# Substitutions in a minibinder against subtilisin inhibitor 1

The target is subtilisin inhibitor 1 from Triticeae.

Target sequence: MSTAKTSWPEVVGWPAAQAVTQVGTDRPDVAIEVLPSGTNVTPGFSNKRVRVFFDGTGSVEATPTVG

Starting binder sequence: QKKFSKKFLRRFFSKFSKREADALLIFIESSVDFLKAAKDKKKRRRLAKLFMKTLIDLAKRSGLKDKKELRKYRRVFKDIYEEVLKQ

Structure prediction before any mutation:
């Protein structure tokens, strides 16, 4: 499955579960990692991973991207 | 006592740091609310599976690596979503 979508700017500010739903619908081939704001992550790139960071209100705080 | 009350879940997550436990609880609340709003029975079931996997991955990243513990948490998360799906 080749896909063009690698960035979800539209989900910033959404509830985390809604963003996860959108990413999973658009890219069923990626692993979605949901992380609280400020989580230190392992360096590196993966074309099959999307990290979704959320703040203390449960809102997505930054654009999720493949990587 | 409610089986899946916020108070019960905070106690259940007591081995995580406060920040990690908060993250788990925030996502559970967000996903339960979203699942309740979805009306398509097949979509709700698909979403529950996605949210289950997401919660397990979050727990693993928070340091939960023991297979026996992971099965315990998976069972609790499954019970939460199955209760919502009945409604």
């Amino acid at each position: 499955m080749s896909t063009a979508k690698t960035s979800w700017p539209e989900v910033v500010g959404w509830p985390a579960a809604q963003a996860v739903t959108q990413v999973g619908t658009d890219r069923p081939d990626v692993a979605i990692e949901v992380l609280p704001s400020g989580t230190n992550v392992t360096p590196g790139f993966s074309n099959k991973r999307v990290r979704v960071f959320f703040d203390g209100t449960g809102s997505v705080e930054a654009t999720p991207t493949v990587g | 006592q409610k089986k899946f009350s916020k108070k019960f879940l905070r106690r259940f997550f007591s081995k995580f740091s406060k920040r990690e436990a908060d993250a788990l609880l925030i996502f559970i609340e967000s996903s339960v609310d979203f699942l309740k709003a979805a009306k398509d029975k097949k979509k709700r079931r698909r979403l529950a599976k996605l949210f289950m996997k997401t919660l397990i991955d979050l727990a693993k990243r928070s340091g939960l690596k023991d297979k026996k513990e992971l099965r315990k948490y998976r069972r609790v998360f499954k019970d939460i979503y199955e209760e919502v799906l009945k409604q």

All structures and changes in binding described here are computed by a model that evaluates predicted interfaces, and none is measured.

## Round 1: I26V

Binder I26, in helix 2, rests against target F54 and G56. Shortening it to valine is predicted to destabilize the complex, so the starting design remains the current lead. The variant cannot be placed reliably on the target, leaving its contacts unknown, but the extra carbon of isoleucine may be needed to reach this surface.

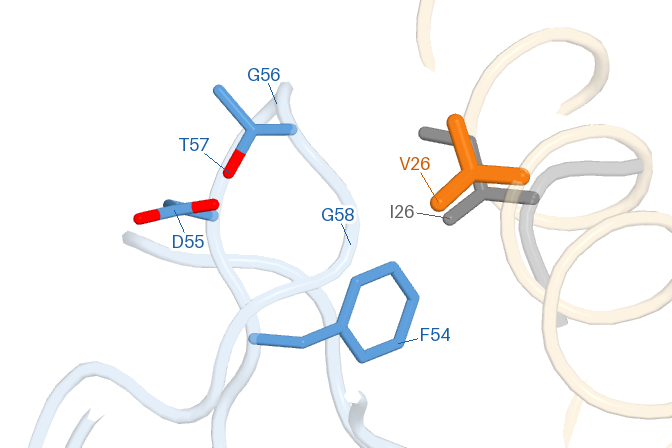
I26V beside target F54, G56 and their neighbors, with the old side chain in gray, the new one in orange and target residues in blue. Each close-up shows one of several predicted models, with close polar atoms joined by dashes; the text goes by what most predictions agree on, which may be fewer bonds.

## Round 2: R19A

Binder R19, also in helix 2, forms a hydrogen bond to the backbone of target S37. With alanine in its place, the design ranks lower and is set aside. No dependable binding geometry emerges. A methyl side chain cannot form hydrogen bonds, so the loss of arginine's long polar reach is a plausible cause.

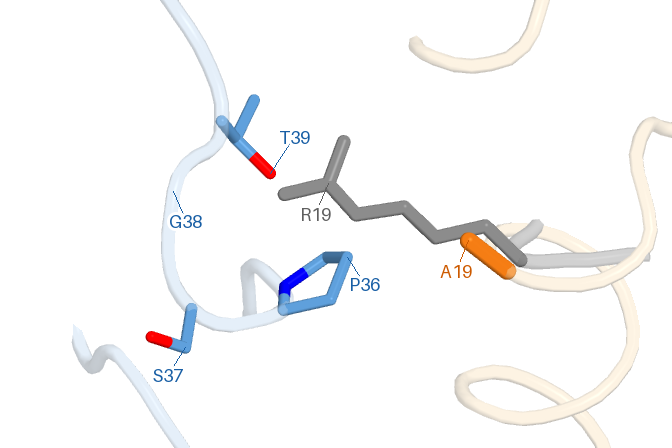
R19A, with the variant laid onto the earlier design's pose, near target P36, S37, G38 and T39.

## Round 3: A38T

Binder A38 lies in a loop and has no lasting contact with the target. Changing it to threonine brings a large predicted gain, and A38T is carried forward in the current lead.

T38 makes no lasting contact either. Elsewhere, binder L58 now meets target V34, while binder R61 leaves target L35. Threonine may alter how the loop positions the helices, but the contacts do not explain a gain of this size.

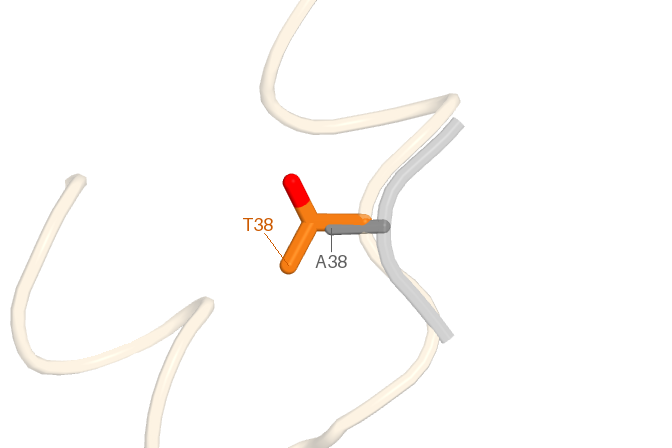
A38T in the binder, with no target residue close enough to be drawn.

## Round 4: F27L

The ring of binder F27, in helix 2, lies across target A16, V20 and V34. The leucine variant is expected to be a much weaker binder, so F27 stays. L27 reaches only target V34, and binder L58 loses its own contact with that residue. Leucine is hydrophobic too, but it seems too small to span the patch between the target's helix and strand.

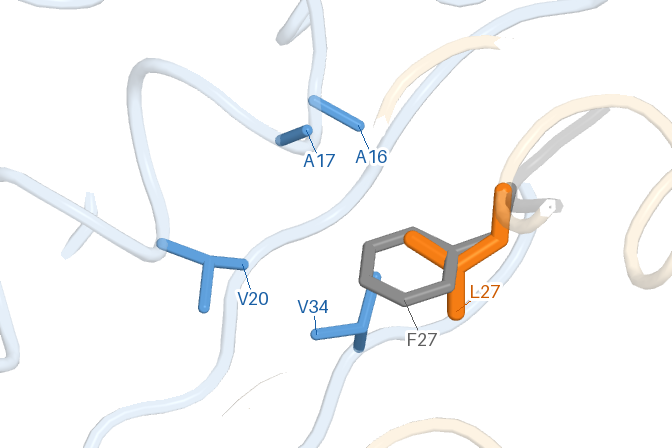
F27L with target A16, A17, V20 and V34.

## Round 5: L50A

Binder L50, in helix 3, touches V20 on the target's helix. Trimming it to alanine gives a large predicted loss, and the substitution is dropped. The model finds no convincing placement for this variant. Alanine probably leaves a gap where leucine covers the nonpolar valine.

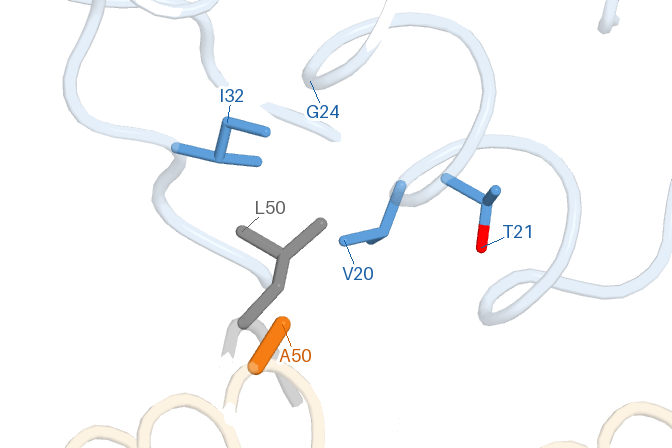
L50A with target V20, T21, G24 and I32.

## Round 6: R19Y

Tyrosine now replaces binder R19, the hydrogen-bond partner of the target S37 backbone. The design ranks far lower than the current lead, which keeps its arginine.

Y19 preserves the hydrogen bond and adds contact with target P36. Binder R61 regains target L35, but binder L58 parts from target V34. The hydrogen bond alone thus appears insufficient. Taken with R19A, this suggests that arginine's charge or flexible length matters, and that a rigid ring may shift the neighboring packing.

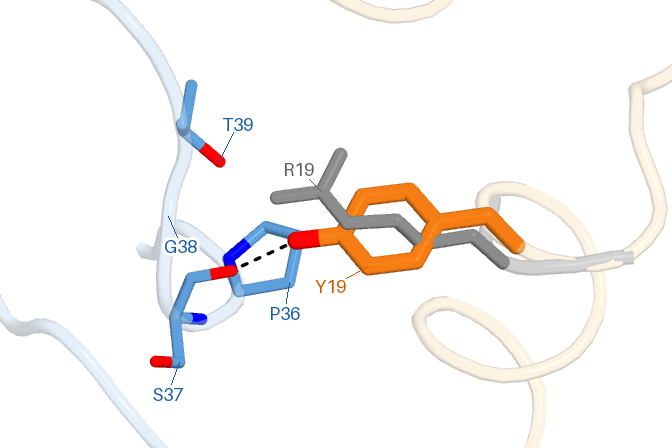
R19Y beside the target stretch from P36 to T39.

## Round 7: S31T/L58M

Binder S31 in helix 2 only grazes target A17, and binder L58 in helix 3 sits against target V34. Changing them to threonine and methionine is predicted to destabilize the complex, and neither is kept.

The contacts nevertheless grow: binder T31 and F34 both settle against target A17, and binder M58 reaches target F54 as well as V34. These additions do not explain the loss. Crowding or the cost of ordering a flexible methionine could contribute, but the two substitutions cannot be judged separately.

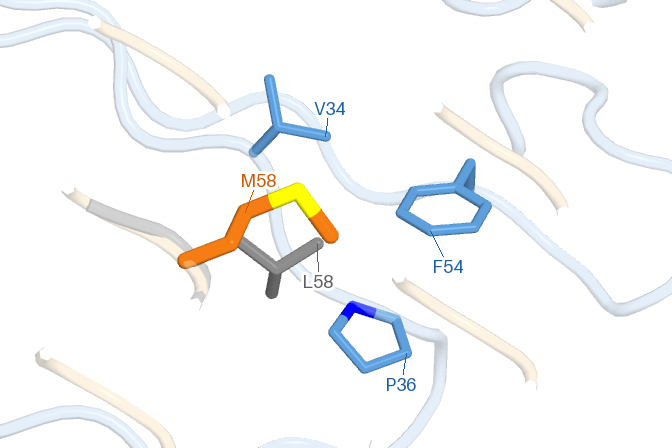
L58M with target V34, P36 and F54.

## Round 8: T54W

Binder T54, in helix 3, contacts target V34. With the much larger tryptophan here, the design ranks about the same, and the current lead retains threonine.

W54 spreads over target V20, I32 and V34. At the same time, binder L50 and F51 lose target V20, and binder L58 loses target V34. The indole ring seems to take over surface that its neighbors already cover, exchanging one set of hydrophobic contacts for another.

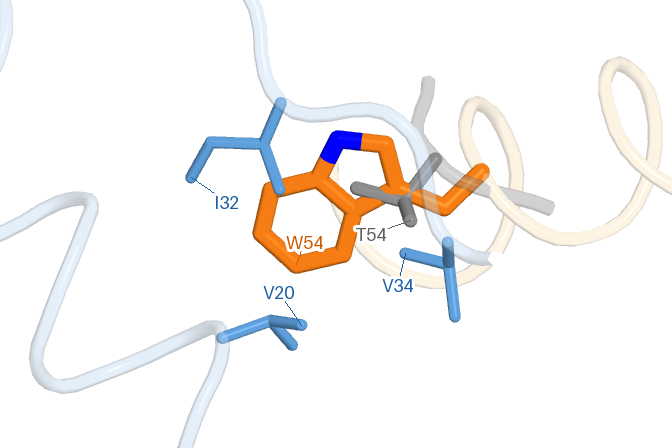
T54W with target V20, I32 and V34.

## Round 9: I26T/L50M

This round puts threonine at binder I26, which meets target F54 and G56, and methionine at binder L50, which meets target V20. The result is a large predicted loss, and the pair is discarded. The modelled arrangement is too uncertain for its contacts to be read. A hydroxyl may suit the aromatic target F54 poorly, and methionine may fit less snugly than leucine; either or both could be responsible.

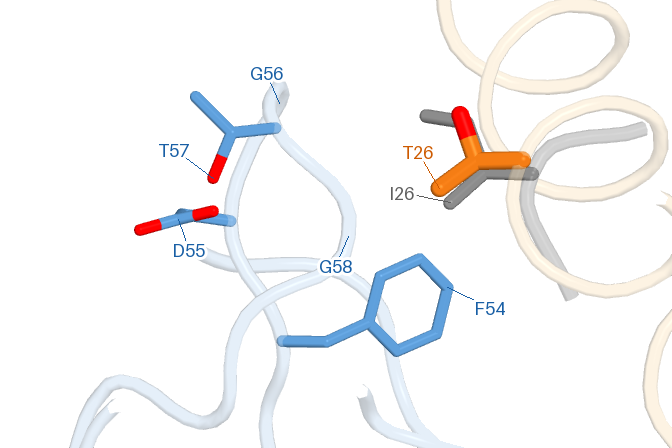
I26T beside the target stretch from F54 to G58.

## Round 10: A23K/L58T

Binder A23, in helix 2, nestles against target P36 and F54, while binder L58 covers target V34. With lysine and threonine at these positions, the design is expected to be a far weaker binder, and the current lead stands.

No trustworthy picture of the complex results. A long, charged lysine may not fit where a methyl group sits, and threonine may be too short to replace leucine. This round cannot distinguish the two explanations.

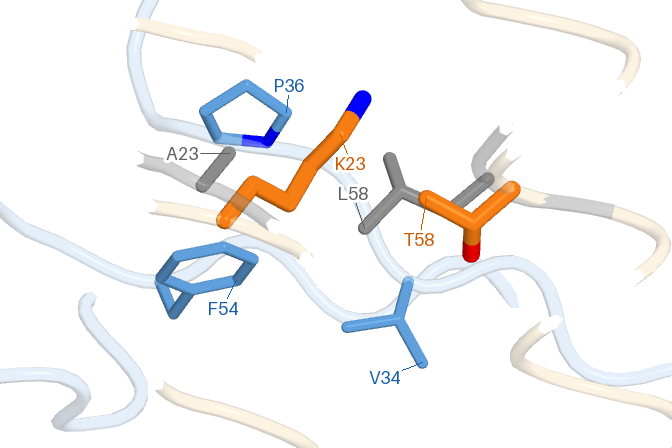
A23K/L58T with target V34, P36 and F54.

## Round 11: I26S

Serine replaces binder I26 at its contact with target F54 and G56. The substitution is predicted to destabilize the complex greatly, so isoleucine stays. Again the binder has no well-defined placement. Valine, serine and threonine (tested only in a pair) are all smaller than isoleucine, and the larger losses accompany the polar ones. The position probably needs both hydrophobicity and reach.

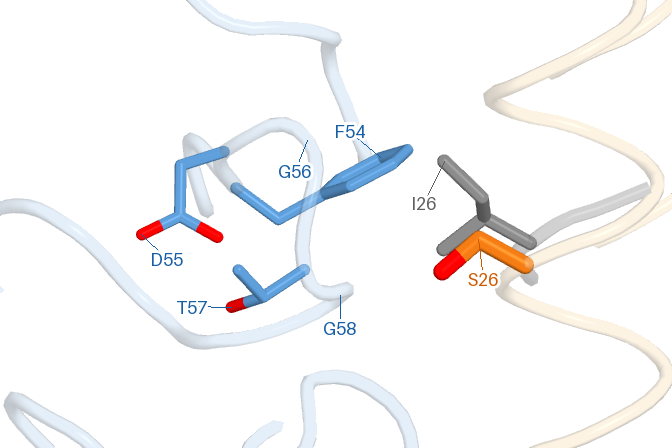
I26S with target F54, D55, G56, T57 and G58.

## Round 12: L58A

Binder L58, in contact with target V34, is now changed on its own, to alanine. The variant ranks far lower and is not retained. A58 has no persistent contact with the target, which suggests that leucine's packing against the valine is valuable. That fits the appearance of this contact in round 3, without proving that it causes the gain there.

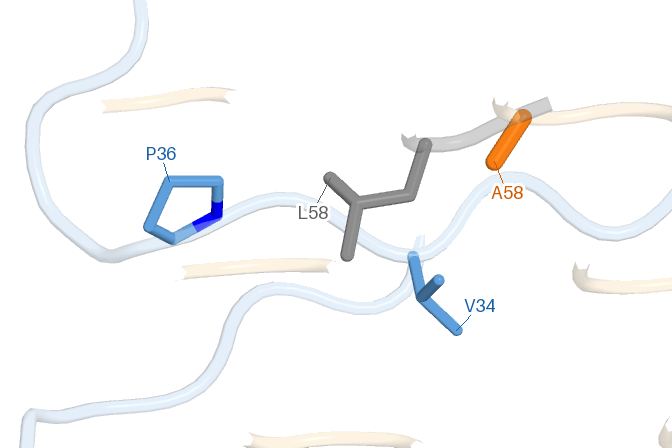
L58A with target V34 and P36.

## Round 13: D57R

Binder D57, in helix 3, holds its negative charge near the likewise negative target E33. Substituting arginine is predicted to stabilize the complex, and D57R joins A38T in the current lead.

R57 lies against target A31 and forms a hydrogen bond to the backbone of target I32. Binder R61 also rearranges, giving up its salt bridge with target E33 for contact with target L35 and a hydrogen bond to the backbone of target N40. Relief of charge repulsion and the new contacts could both contribute.

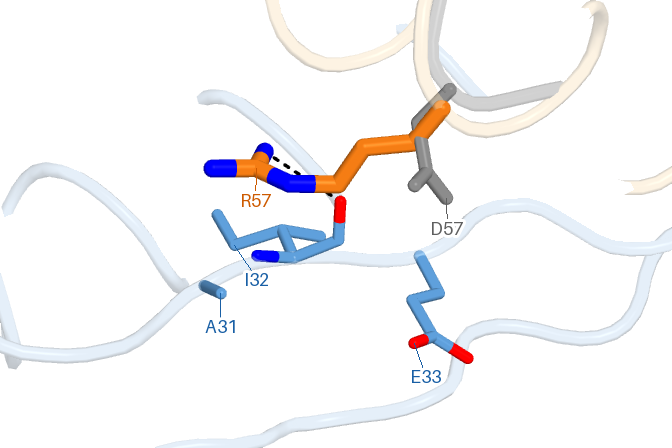
D57R with target A31, I32 and E33.

## Round 14: R57A

Alanine replaces the newly introduced binder R57, which engages target A31 and I32. The predicted loss is large, and arginine is retained. A57 makes no sustained contact with the target. Since alanine also avoids repulsion from target E33, removing the negative charge seems insufficient to explain round 13. Arginine probably contributes through its own contacts or positive charge.

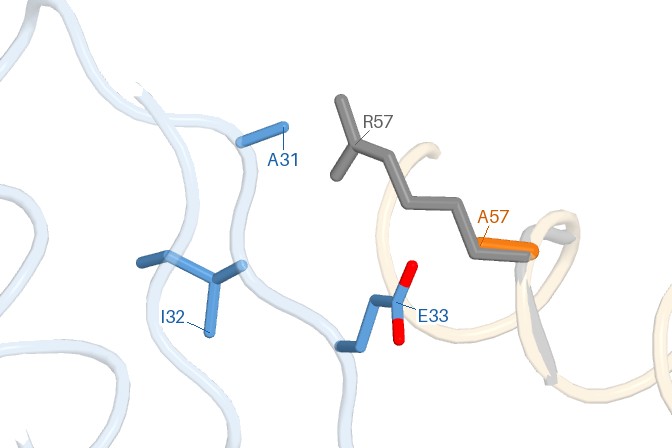
R57A beside target A31, I32 and E33.

## Round 15: F34V/R44A

Binder F34, in helix 2, leans on target Q18 and T21, whereas binder R44, in helix 3, has no regular partner on the target. With valine and alanine in their places, the design is expected to be a stronger binder and becomes the current lead.

Binder V34 touches target A17 and Q18, and binder A44 remains out of steady contact. A compact side chain may sit more comfortably against the target's helix, or alanine may favor helix 3 by thinning a cluster of positive charges. Neither substitution is tested alone, so the gain belongs to the pair.

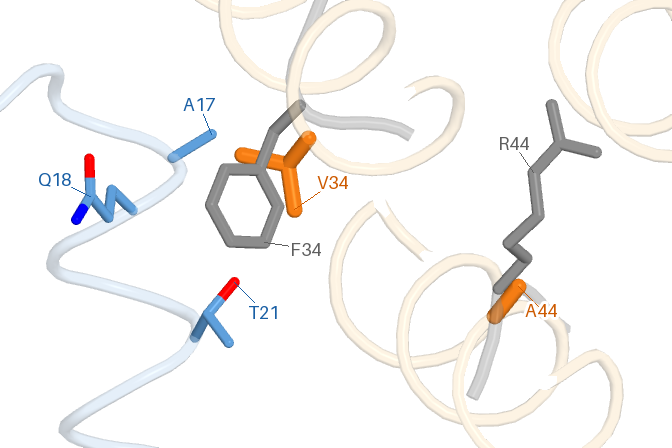
F34V/R44A with target A17, Q18 and T21.

## Round 16: F4H/K42A

Neither binder F4, in a loop, nor binder K42, in helix 3, touches the target consistently. Changing them to histidine and alanine leaves the ranking essentially unchanged, and the pair is not adopted. The new residues form no lasting contacts either, which probably accounts for the neutral result.

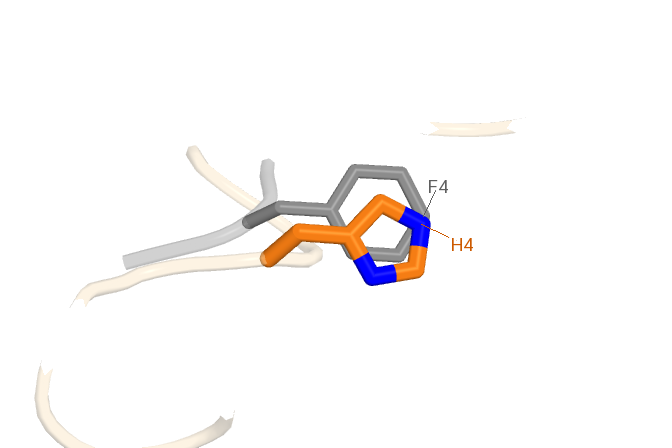
F4H in the binder, with no target residue near enough to be shown.

## The design carrying F34V/A38T/R44A/D57R

The best design overall is the one from round 15. It ranks far higher than the starting design, and its interface is predicted with confidence.

Final binder sequence: QKKFSKKFLRRFFSKFSKREADALLIFIESSVDVLKATKDKKKARRLAKLFMKTLIRLAKRSGLKDKKELRKYRRVFKDIYEEVLKQ

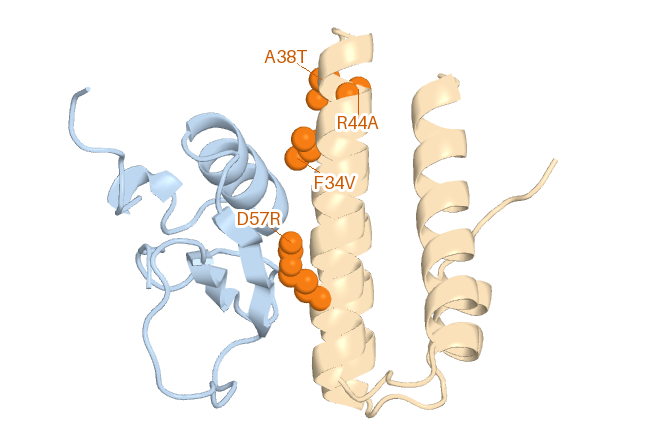
The whole final complex, with the target in pale blue, the binder in pale orange and the side chains of F34V/A38T/R44A/D57R as orange spheres.

## What the target wants from a binder

The predictions favor a closely fitted hydrophobic face on helices 2 and 3. Binder I26 supplies nonpolar reach toward target F54 and G56, and the aromatic ring of binder F27 spans target A16, A17, V20 and V34. Leucines at binder positions 50 and 58 cover target V20 and V34, respectively. Binder A23, S30, L47 and F51 also line the interface, although none is tested alone.

Around this face, the predictions favor arginines that reach the target's backbone: binder R19 to target S37, and binder R57 to target I32. Binder R61 makes a similar bond to target N40 but is never varied. Threonine is favored at binder loop position 38, for reasons the contacts leave open, as is the pairing of valine at 34 with alanine at 44.

The changes to avoid in the binder, by these predictions, are smaller side chains at 26, 27, 50 or 58, a polar one at 26, alanine or tyrosine at 19, and aspartate or alanine at 57. Lysine at 23 is suspect, though tested only in a pair. Extra contact is no guarantee of a predicted gain: tryptophan at binder position 54 is tolerated, but it appears only to replace the packing that its neighbors already provide.